Fitting an antibody to a HicA-family toxin

How do you hold a surface where greasy side chains lie among charged and polar ones? A binder has to cover the former while compensating the latter for any water it displaces. That was the problem posed by a largely helical site on our target, a HicA-family addiction module toxin from Actinomycetota.

The target sequence was: MVSELPTRKVVKAFKDAGWTRGRTQGSHSVYDCPCGQHTFSLPDGHKTISPGVVRKVNDALTSCKEK

We began with this antibody Fv: VH: QVQLVQSGAEVKKPGSSVKVSCKASGGSLYRHAVGWVRQAPGQGLEWVGSVVVFLDYINYARKFQGRVTITADKSSNIAYMELTSLRFEDTAVYYCARFDLTPPKSPSSGSRTFLAVWGQGTTVTVSS VL: QSALTQPPSASGSPGQSVTISCTGTYNSGVNMDGVSWYQQHAGKVPKLMIFEASKRPSGVPDRFSGSKSGNTASLTVSGLQAEDEADYYCSSELGYTGVLVFGGGTKLTVL

Folding the sequences together gives this model.
Amino acid sequence: MVSELPTRKVVKAFKDAGWTRGRTQGSHSVYDCPCGQHTFSLPDGHKTISPGVVRKVNDALTSCKEK
Amino acid sequence: QVQLVQSGAEVKKPGSSVKVSCKASGGSLYRHAVGWVRQAPGQGLEWVGSVVVFLDYINYARKFQGRVTITADKSSNIAYMELTSLRFEDTAVYYCARFDLTPPKSPSSGSRTFLAVWGQGTTVTVSS
Amino acid sequence: QSALTQPPSASGSPGQSVTISCTGTYNSGVNMDGVSWYQQHAGKVPKLMIFEASKRPSGVPDRFSGSKSGNTASLTVSGLQAEDEADYYCSSELGYTGVLVFGGGTKLTVL
């Protein structure tokens, strides 16, 4: 019913919104927002992103004031 | 204030397809989601599916899986719903609505998903 | 059957109060804290009246109120007026899915 999202689409969304990919540890990378006030640990080592994480990505990308 | 303006009424034959557009003005769809709701004559409201625009994240109600395609063009500020293999029971008014996909703050927090902004509706009639 | 159950009809006289219920099906995964209510006059687009169970959007009269107790959300329309005659739908998200469900609707008649 609710689908996973390909990781490449999520990574593209972060980059298009001006976020920077920082430190990678294991299957996760930390993304920093252009406003400097937000970070997000994305499991970008997986091929797909779970629905629960997609909602958190959406919230993070909509919270940043600068784009 | 954002407004959603939908494409005009359509009359279609069984087995054909219809594509309904939903254009936003006075606000962007980019950081939002567009949901599609239909209402057959004399019937209640029924969820079809949605797209979270900037993620191109799409989910369909199970009933429509395999027959519906929901898309959005963020540059033109238009969302689309296409329904294929039309049947007589697909005769309905199709609404678009803008909403946000916001996570719950805690396990006890409620869903914050609600439809504040609606398009005017597009009547699709399936007739032989 | 829908995950949200409403009575098919309700009625009241001008000036009275009417309460419309919306009950979540046990183990359906519907979050009753997130219920929204929509008013639809015949031939018109639905209008959001209540969100997050009890919050009222700007421009909606305060005689419309929402509440929740256990697995039942309620819409109360006080001081009934002729223009309140409409269909009323409750809605909420099915779990954490991004998929909405609607109740079957309640036809409110003002006598």

Nothing here was measured at the bench; the structures and the effects on binding were all computed. Numbering runs sequentially along each chain. I will mark antibody residues as heavy-chain or light-chain, so unmarked residues belong to the target. Each mutant was compared with the parent sequence, meaning the best design up to that point.

The first mutant was heavy-chain Y30N + L101G. The tyrosine had grazed Asp16, while the leucine lay against Arg55 and hydrogen-bonded through its backbone to Asn58. Predicted affinity fell. No reliable binding geometry emerged, so I can only suggest that glycine removed packing and loosened the loop.

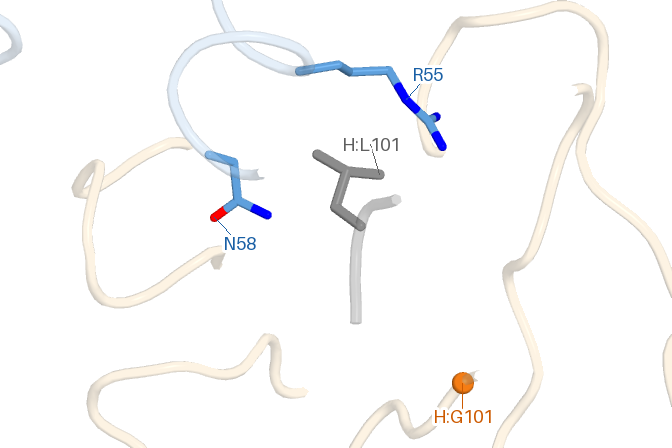
Heavy-chain L101G is overlaid on the earlier pose, with the old side chain gray, the new residue orange, and target Arg55 and Asn58 blue. Here and below, any dashes link polar atoms that lie close in one sampled model; the description keeps to bonds found in a majority of the models.

Next came heavy-chain R31N + light-chain Y96F. The arginine had hydrogen-bonded to the backbone of Leu61, and the tyrosine rested on Arg55. This pair came out behind in the prediction. Its placement was uncertain, but asparagine may have been too short to reach that backbone.

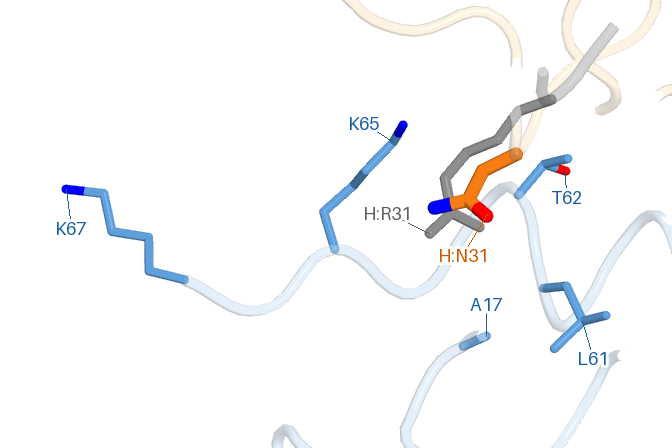
Heavy-chain R31N is shown with target Leu61 and Thr62.

Heavy-chain L55Y + Y57N changed a leucine touching Leu5 and Asn58, and a tyrosine that covered Leu5 and Val54 and bonded to the Ser3 backbone. The change was predicted to be deleterious. Without a dependable structure, my guess is that enlarging one side chain and shrinking the other spoiled the fit around Leu5.

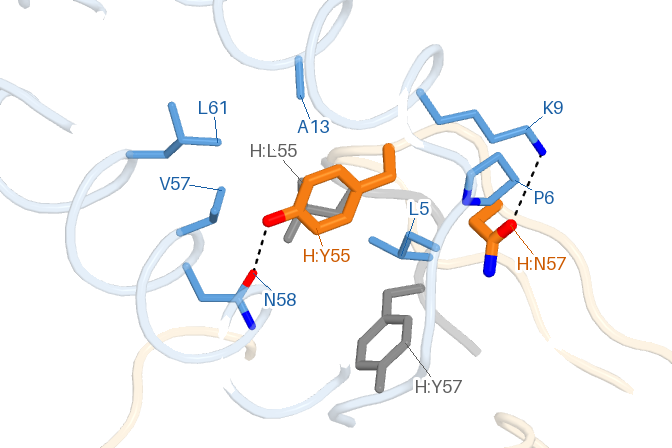
Heavy-chain L55Y + Y57N appears with target Leu5, Val57 and Asn58.

In heavy-chain T113N + light-chain G98Y, both original residues had only brushed Arg55. Predicted affinity rose, and this mutant became the parent sequence. The asparagine remained marginal, but the new tyrosine lay against Arg55 and hydrogen-bonded to it and Asn58. The backbone of heavy-chain Ser108 now bonded to Lys56, and that of heavy-chain Ser111 to Arg55 and Asp59. Meanwhile, heavy-chain Leu101 let go of Arg55 and Asn58, and heavy-chain Asn59 of Val2. An aromatic ring with a hydroxyl suits arginine's flat, charged end, making the tyrosine a plausible cause, although it was never introduced alone.

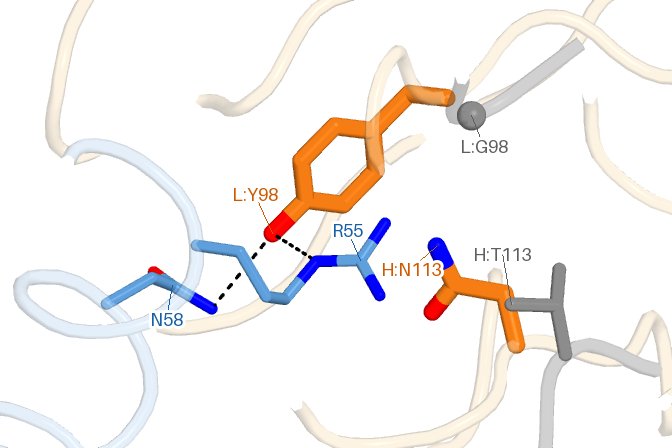
Light-chain G98Y + heavy-chain T113N is shown with target Arg55 and Asn58.

Heavy-chain S111R + light-chain Y98Q then replaced the serine bonded to Arg55 and Asp59 and the tyrosine engaging Arg55 and Asn58. The pair was predicted to destabilize the complex. The geometry was unresolved; losing the ring or adding positive charge near Arg55 could each have hurt.

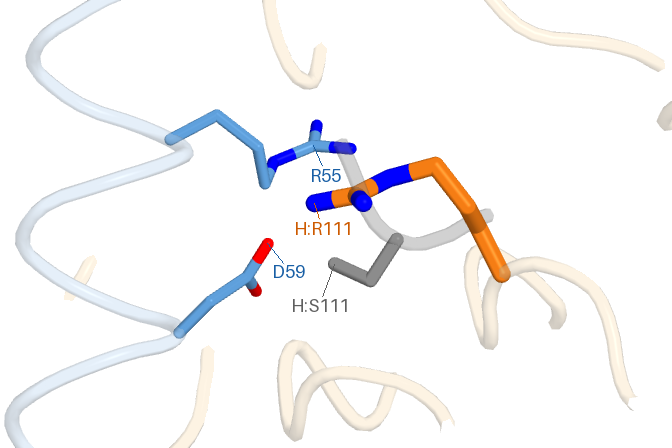
Heavy-chain S111R is overlaid on the earlier pose beside target Arg55 and Asp59.

Heavy-chain R31G + light-chain Y98S altered the arginine reaching Leu61 and that same tyrosine on Arg55 and Asn58. Here predicted affinity fell. The glycine merely skimmed Thr62 and the serine Arg55, while hydrogen bonds to Ser3, Lys56 and Asp59 disappeared elsewhere. These small residues probably could not span the gap.

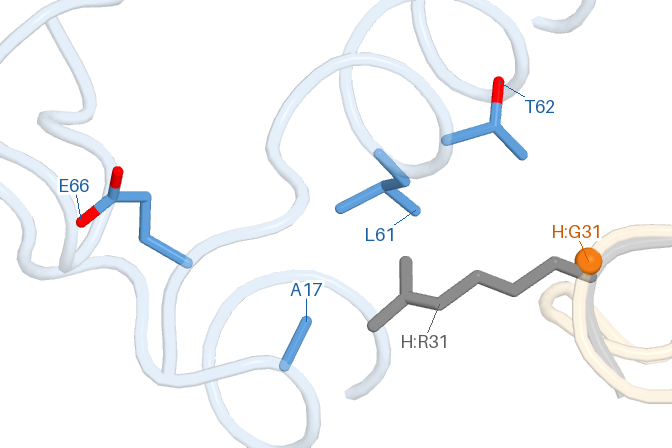
Heavy-chain R31G appears with target Leu61 and Thr62.

With heavy-chain Y57K + N113T, the residues replaced were the tyrosine on Ser3, Leu5 and Val54 and the asparagine at the edge of Arg55. The mutant came out behind in the prediction. Lysine kept the Ser3 bond and touched Leu5 but missed Val54, and heavy-chain Asn59 lost its bonds to Ser3. The threonine made little contact. A flexible chain seemed a poor substitute for a broad ring.

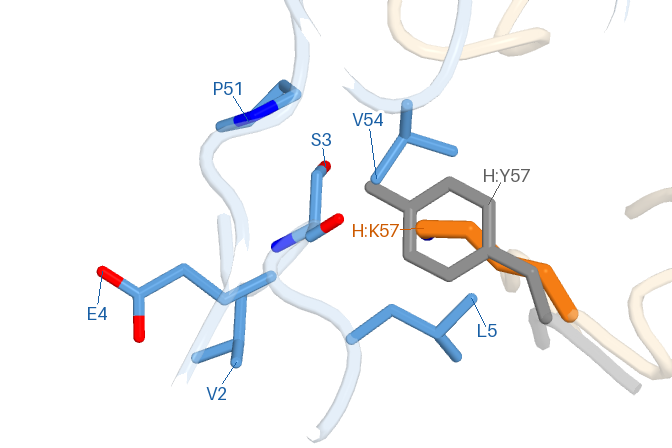
Heavy-chain Y57K is shown with target Ser3, Leu5 and Val54.

Heavy-chain Y57F + light-chain Y98R exchanged two tyrosines, the first on Ser3, Leu5 and Val54, the second on Arg55 and Asn58. Predicted affinity fell sharply, and no trustworthy pose was found. Repulsion between the new arginine and Arg55 was a reasonable suspect, which left open whether phenylalanine alone would be tolerated.

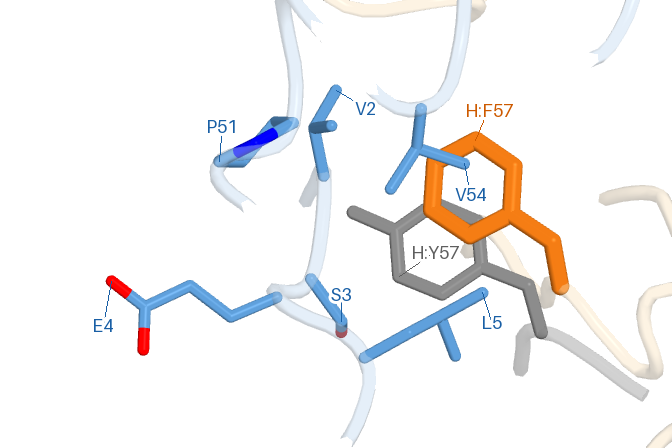
Heavy-chain Y57F appears with target Ser3, Leu5 and Val54.

Heavy-chain R31G + Y57K combined mutations at the arginine bonded to Leu61 and the tyrosine over Leu5 and Val54. Together they were predicted to be strongly deleterious. The contacts could not be read reliably, but weakening two separate footholds may have left too little to orient the antibody.

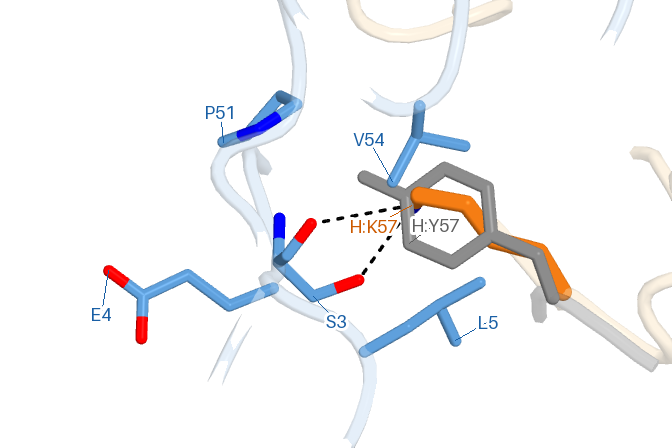
Heavy-chain Y57K is drawn with target Ser3, Leu5, Pro51 and Val54.

Now consider heavy-chain V52P + light-chain Y96S. The valine had scarcely met Asn58, whereas the tyrosine lay on Gly52 and Arg55, its backbone bonded to the latter. This mutant came out far behind in the prediction, with no settled placement. Proline might have distorted its loop, and serine would have offered Arg55 much less cover.

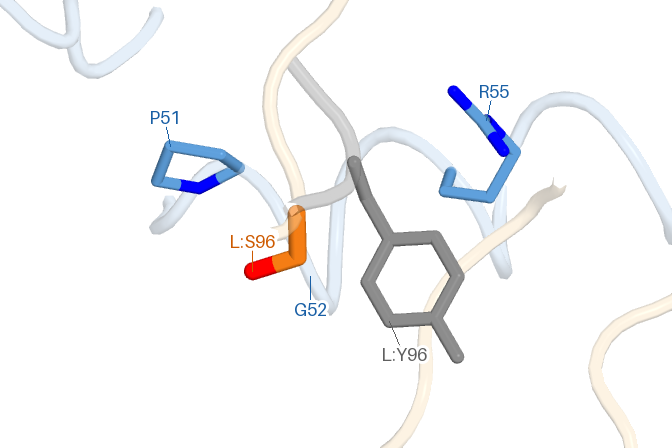
Light-chain Y96S is overlaid on the earlier pose with target Pro51, Gly52 and Arg55.

Heavy-chain S111T + light-chain E93R involved the serine bonded to Arg55 and Asp59 and a glutamate salt-bridged to Arg55. It was predicted to destabilize the complex severely. No firm structure was available, but the charge reversal likely turned attraction into repulsion, obscuring any effect of the threonine.

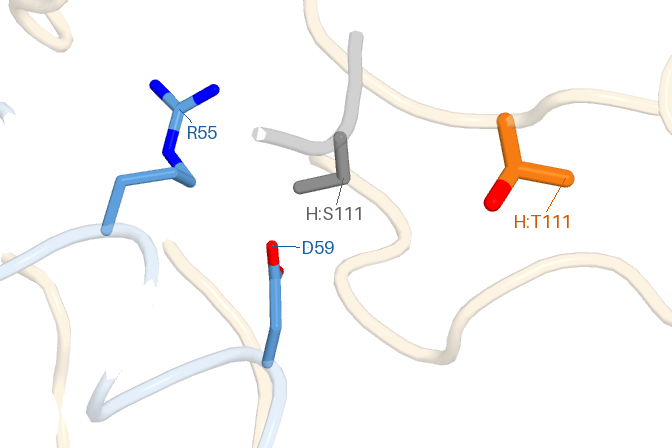
Heavy-chain S111T is overlaid on the earlier pose with target Arg55 and Asp59.

In heavy-chain Y57L + S108I, the tyrosine had contacted Ser3, Leu5 and Val54, and the serine's backbone had bonded to Lys56. Predicted affinity fell, and the pose was doubtful. Perhaps leucine could not reproduce the ring's shape, or branched isoleucine disturbed its loop.

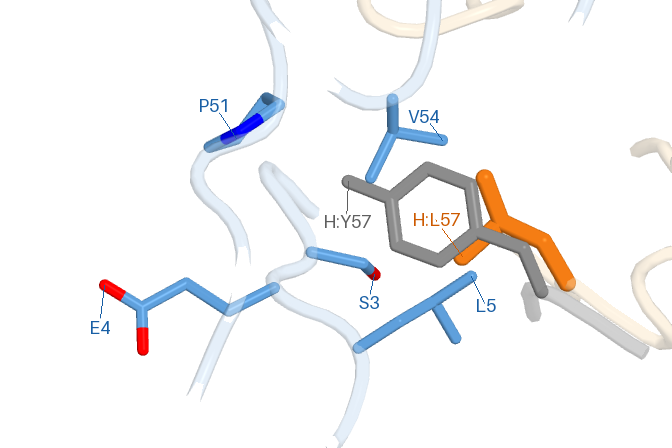
Heavy-chain Y57L is shown with target Ser3, Leu5 and Val54.

Heavy-chain R31K + F54M changed the arginine bonded to Leu61 and a phenylalanine that by then sat against Ala13, Ala17 and Leu61. The mutant came out far ahead in the prediction and became the parent sequence. Lysine lay along Thr62 and hydrogen-bonded to the Cys64 backbone. Methionine stayed on Leu61, while neighboring heavy-chain Leu55 gained contact with Val10 and Ala13. Trading a rigid ring for a flexible chain may have let that leucine settle in, though the two mutations' contributions could not be separated.

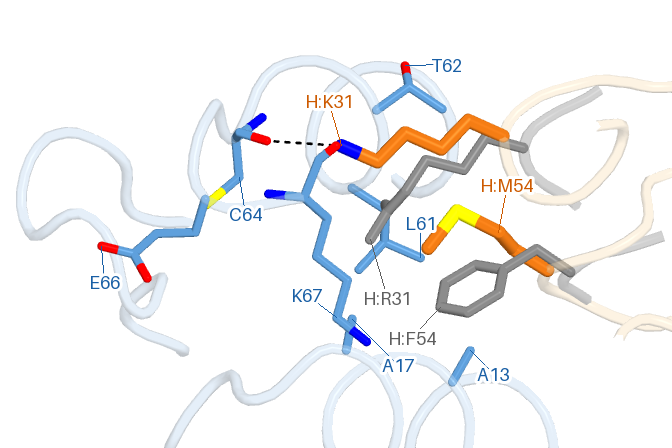
Heavy-chain R31K + F54M appears with target Ala13, Leu61, Thr62 and Cys64.

Heavy-chain N59I + S111H replaced hydrogen-bonding residues, the asparagine at Ser3 and the serine at Arg55 and Asp59. This was predicted to be deleterious. Isoleucine touched Val2 instead, histidine found no lasting partner, and heavy-chain Leu55 withdrew from Val10, Ala13 and Val57. The new nonpolar contact apparently did not repay those losses.

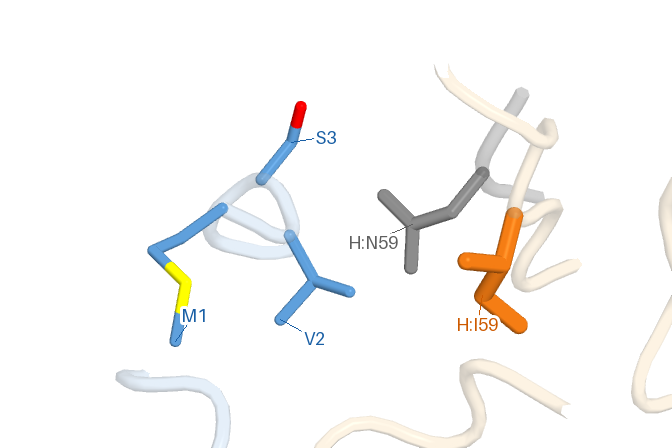
Heavy-chain N59I is shown with target Met1, Val2 and Ser3.

For heavy-chain D56E + Y57N, the old contacts were the aspartate's salt bridge to Lys9 and the tyrosine's hold on Ser3, Leu5 and Val54. Predicted affinity fell steeply. Glutamate touched Lys9 without forming the bridge, asparagine retained only Leu5, and heavy-chain Leu55 lost Val10 and Ala13. Keeping the charge was seemingly not enough once reach and nearby packing changed.

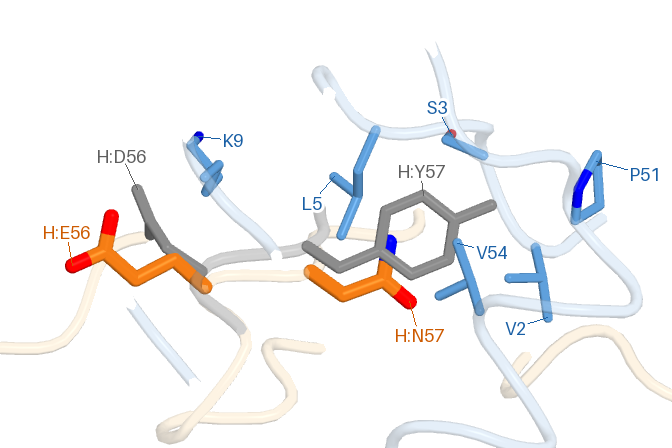
Heavy-chain D56E + Y57N appears with target Ser3, Leu5, Lys9 and Val54.

Heavy-chain K31R + L55K altered the lysine on Thr62 and Cys64 and the leucine nestled among Leu5, Val10, Ala13, Val57, Asn58 and Leu61. The pair was predicted to destabilize the complex greatly. Its geometry remained unclear, but placing a charge in that mostly nonpolar patch would probably have been costly.

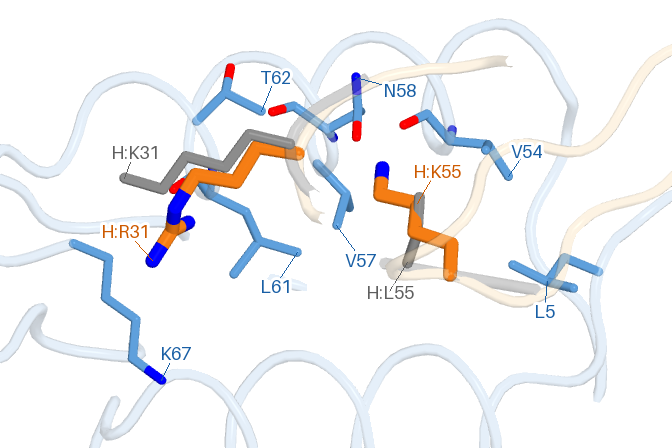
Heavy-chain K31R + L55K is overlaid on the earlier pose with target Leu5, Val57, Leu61 and Thr62.

Heavy-chain Y30E + light-chain Y96H replaced one tyrosine at the fringe of Asp16 and Ala17 and another that leaned on Arg55 and bonded to it through the backbone. It came out behind in the prediction. Glutamate made no stable contact, histidine kept the packing without the bond, and heavy-chain Leu55 slipped from Val10 and Ala13. Repulsion from Asp16 or the smaller ring could have contributed.

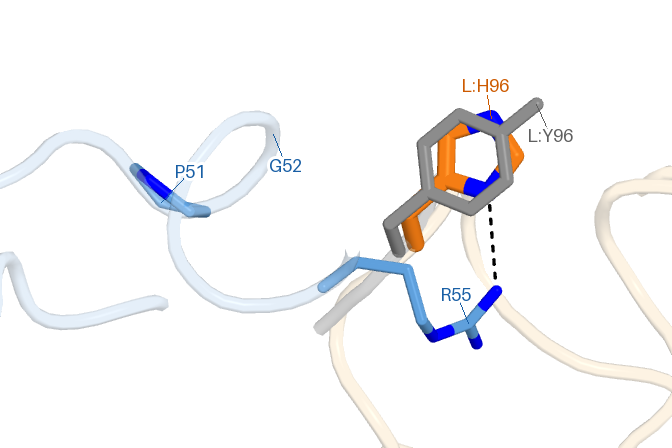
Light-chain Y96H is shown with target Pro51, Gly52 and Arg55.

The best design overall therefore carried heavy-chain R31K + F54M + T113N and light-chain G98Y. It came out far ahead of the start in the prediction, with moderate confidence in its modelled interface.

Its sequence was: VH: QVQLVQSGAEVKKPGSSVKVSCKASGGSLYKHAVGWVRQAPGQGLEWVGSVVVMLDYINYARKFQGRVTITADKSSNIAYMELTSLRFEDTAVYYCARFDLTPPKSPSSGSRNFLAVWGQGTTVTVSS VL: QSALTQPPSASGSPGQSVTISCTGTYNSGVNMDGVSWYQQHAGKVPKLMIFEASKRPSGVPDRFSGSKSGNTASLTVSGLQAEDEADYYCSSELGYTYVLVFGGGTKLTVL

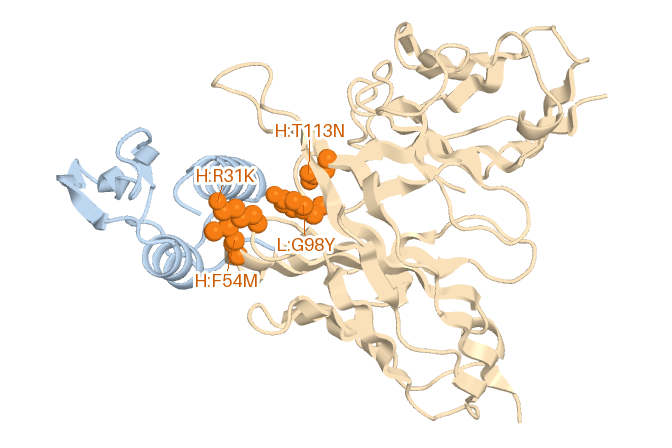
The whole final complex shows the target in pale blue, the antibody in pale orange, and side chains differing from the start as orange spheres.

So what did this target want? The predictions favored nonpolar side chains on the patch around Leu5, Ala13 and Leu61, with heavy-chain Leu55 at its center, flexible heavy-chain Met54 alongside, and the ring of heavy-chain Tyr57 over Leu5 and Val54. Around that patch they favored polar partners of suitable reach: heavy-chain Asp56 for Lys9, heavy-chain Asn59 for Ser3, and heavy-chain Lys31 for the Cys64 backbone.

At Arg55 they favored an acid and aromatic rings, supplied by light-chain Glu93, light-chain Tyr96 and light-chain Tyr98, with small serines at heavy-chain positions 108 and 111 offering backbone bonds to the same helix. They disfavored mutants that put positive charge near Arg55 or into the nonpolar patch, shrank the contacting tyrosines, or enlarged those serines. Because every mutation came with a partner, each single-residue preference remained an inference.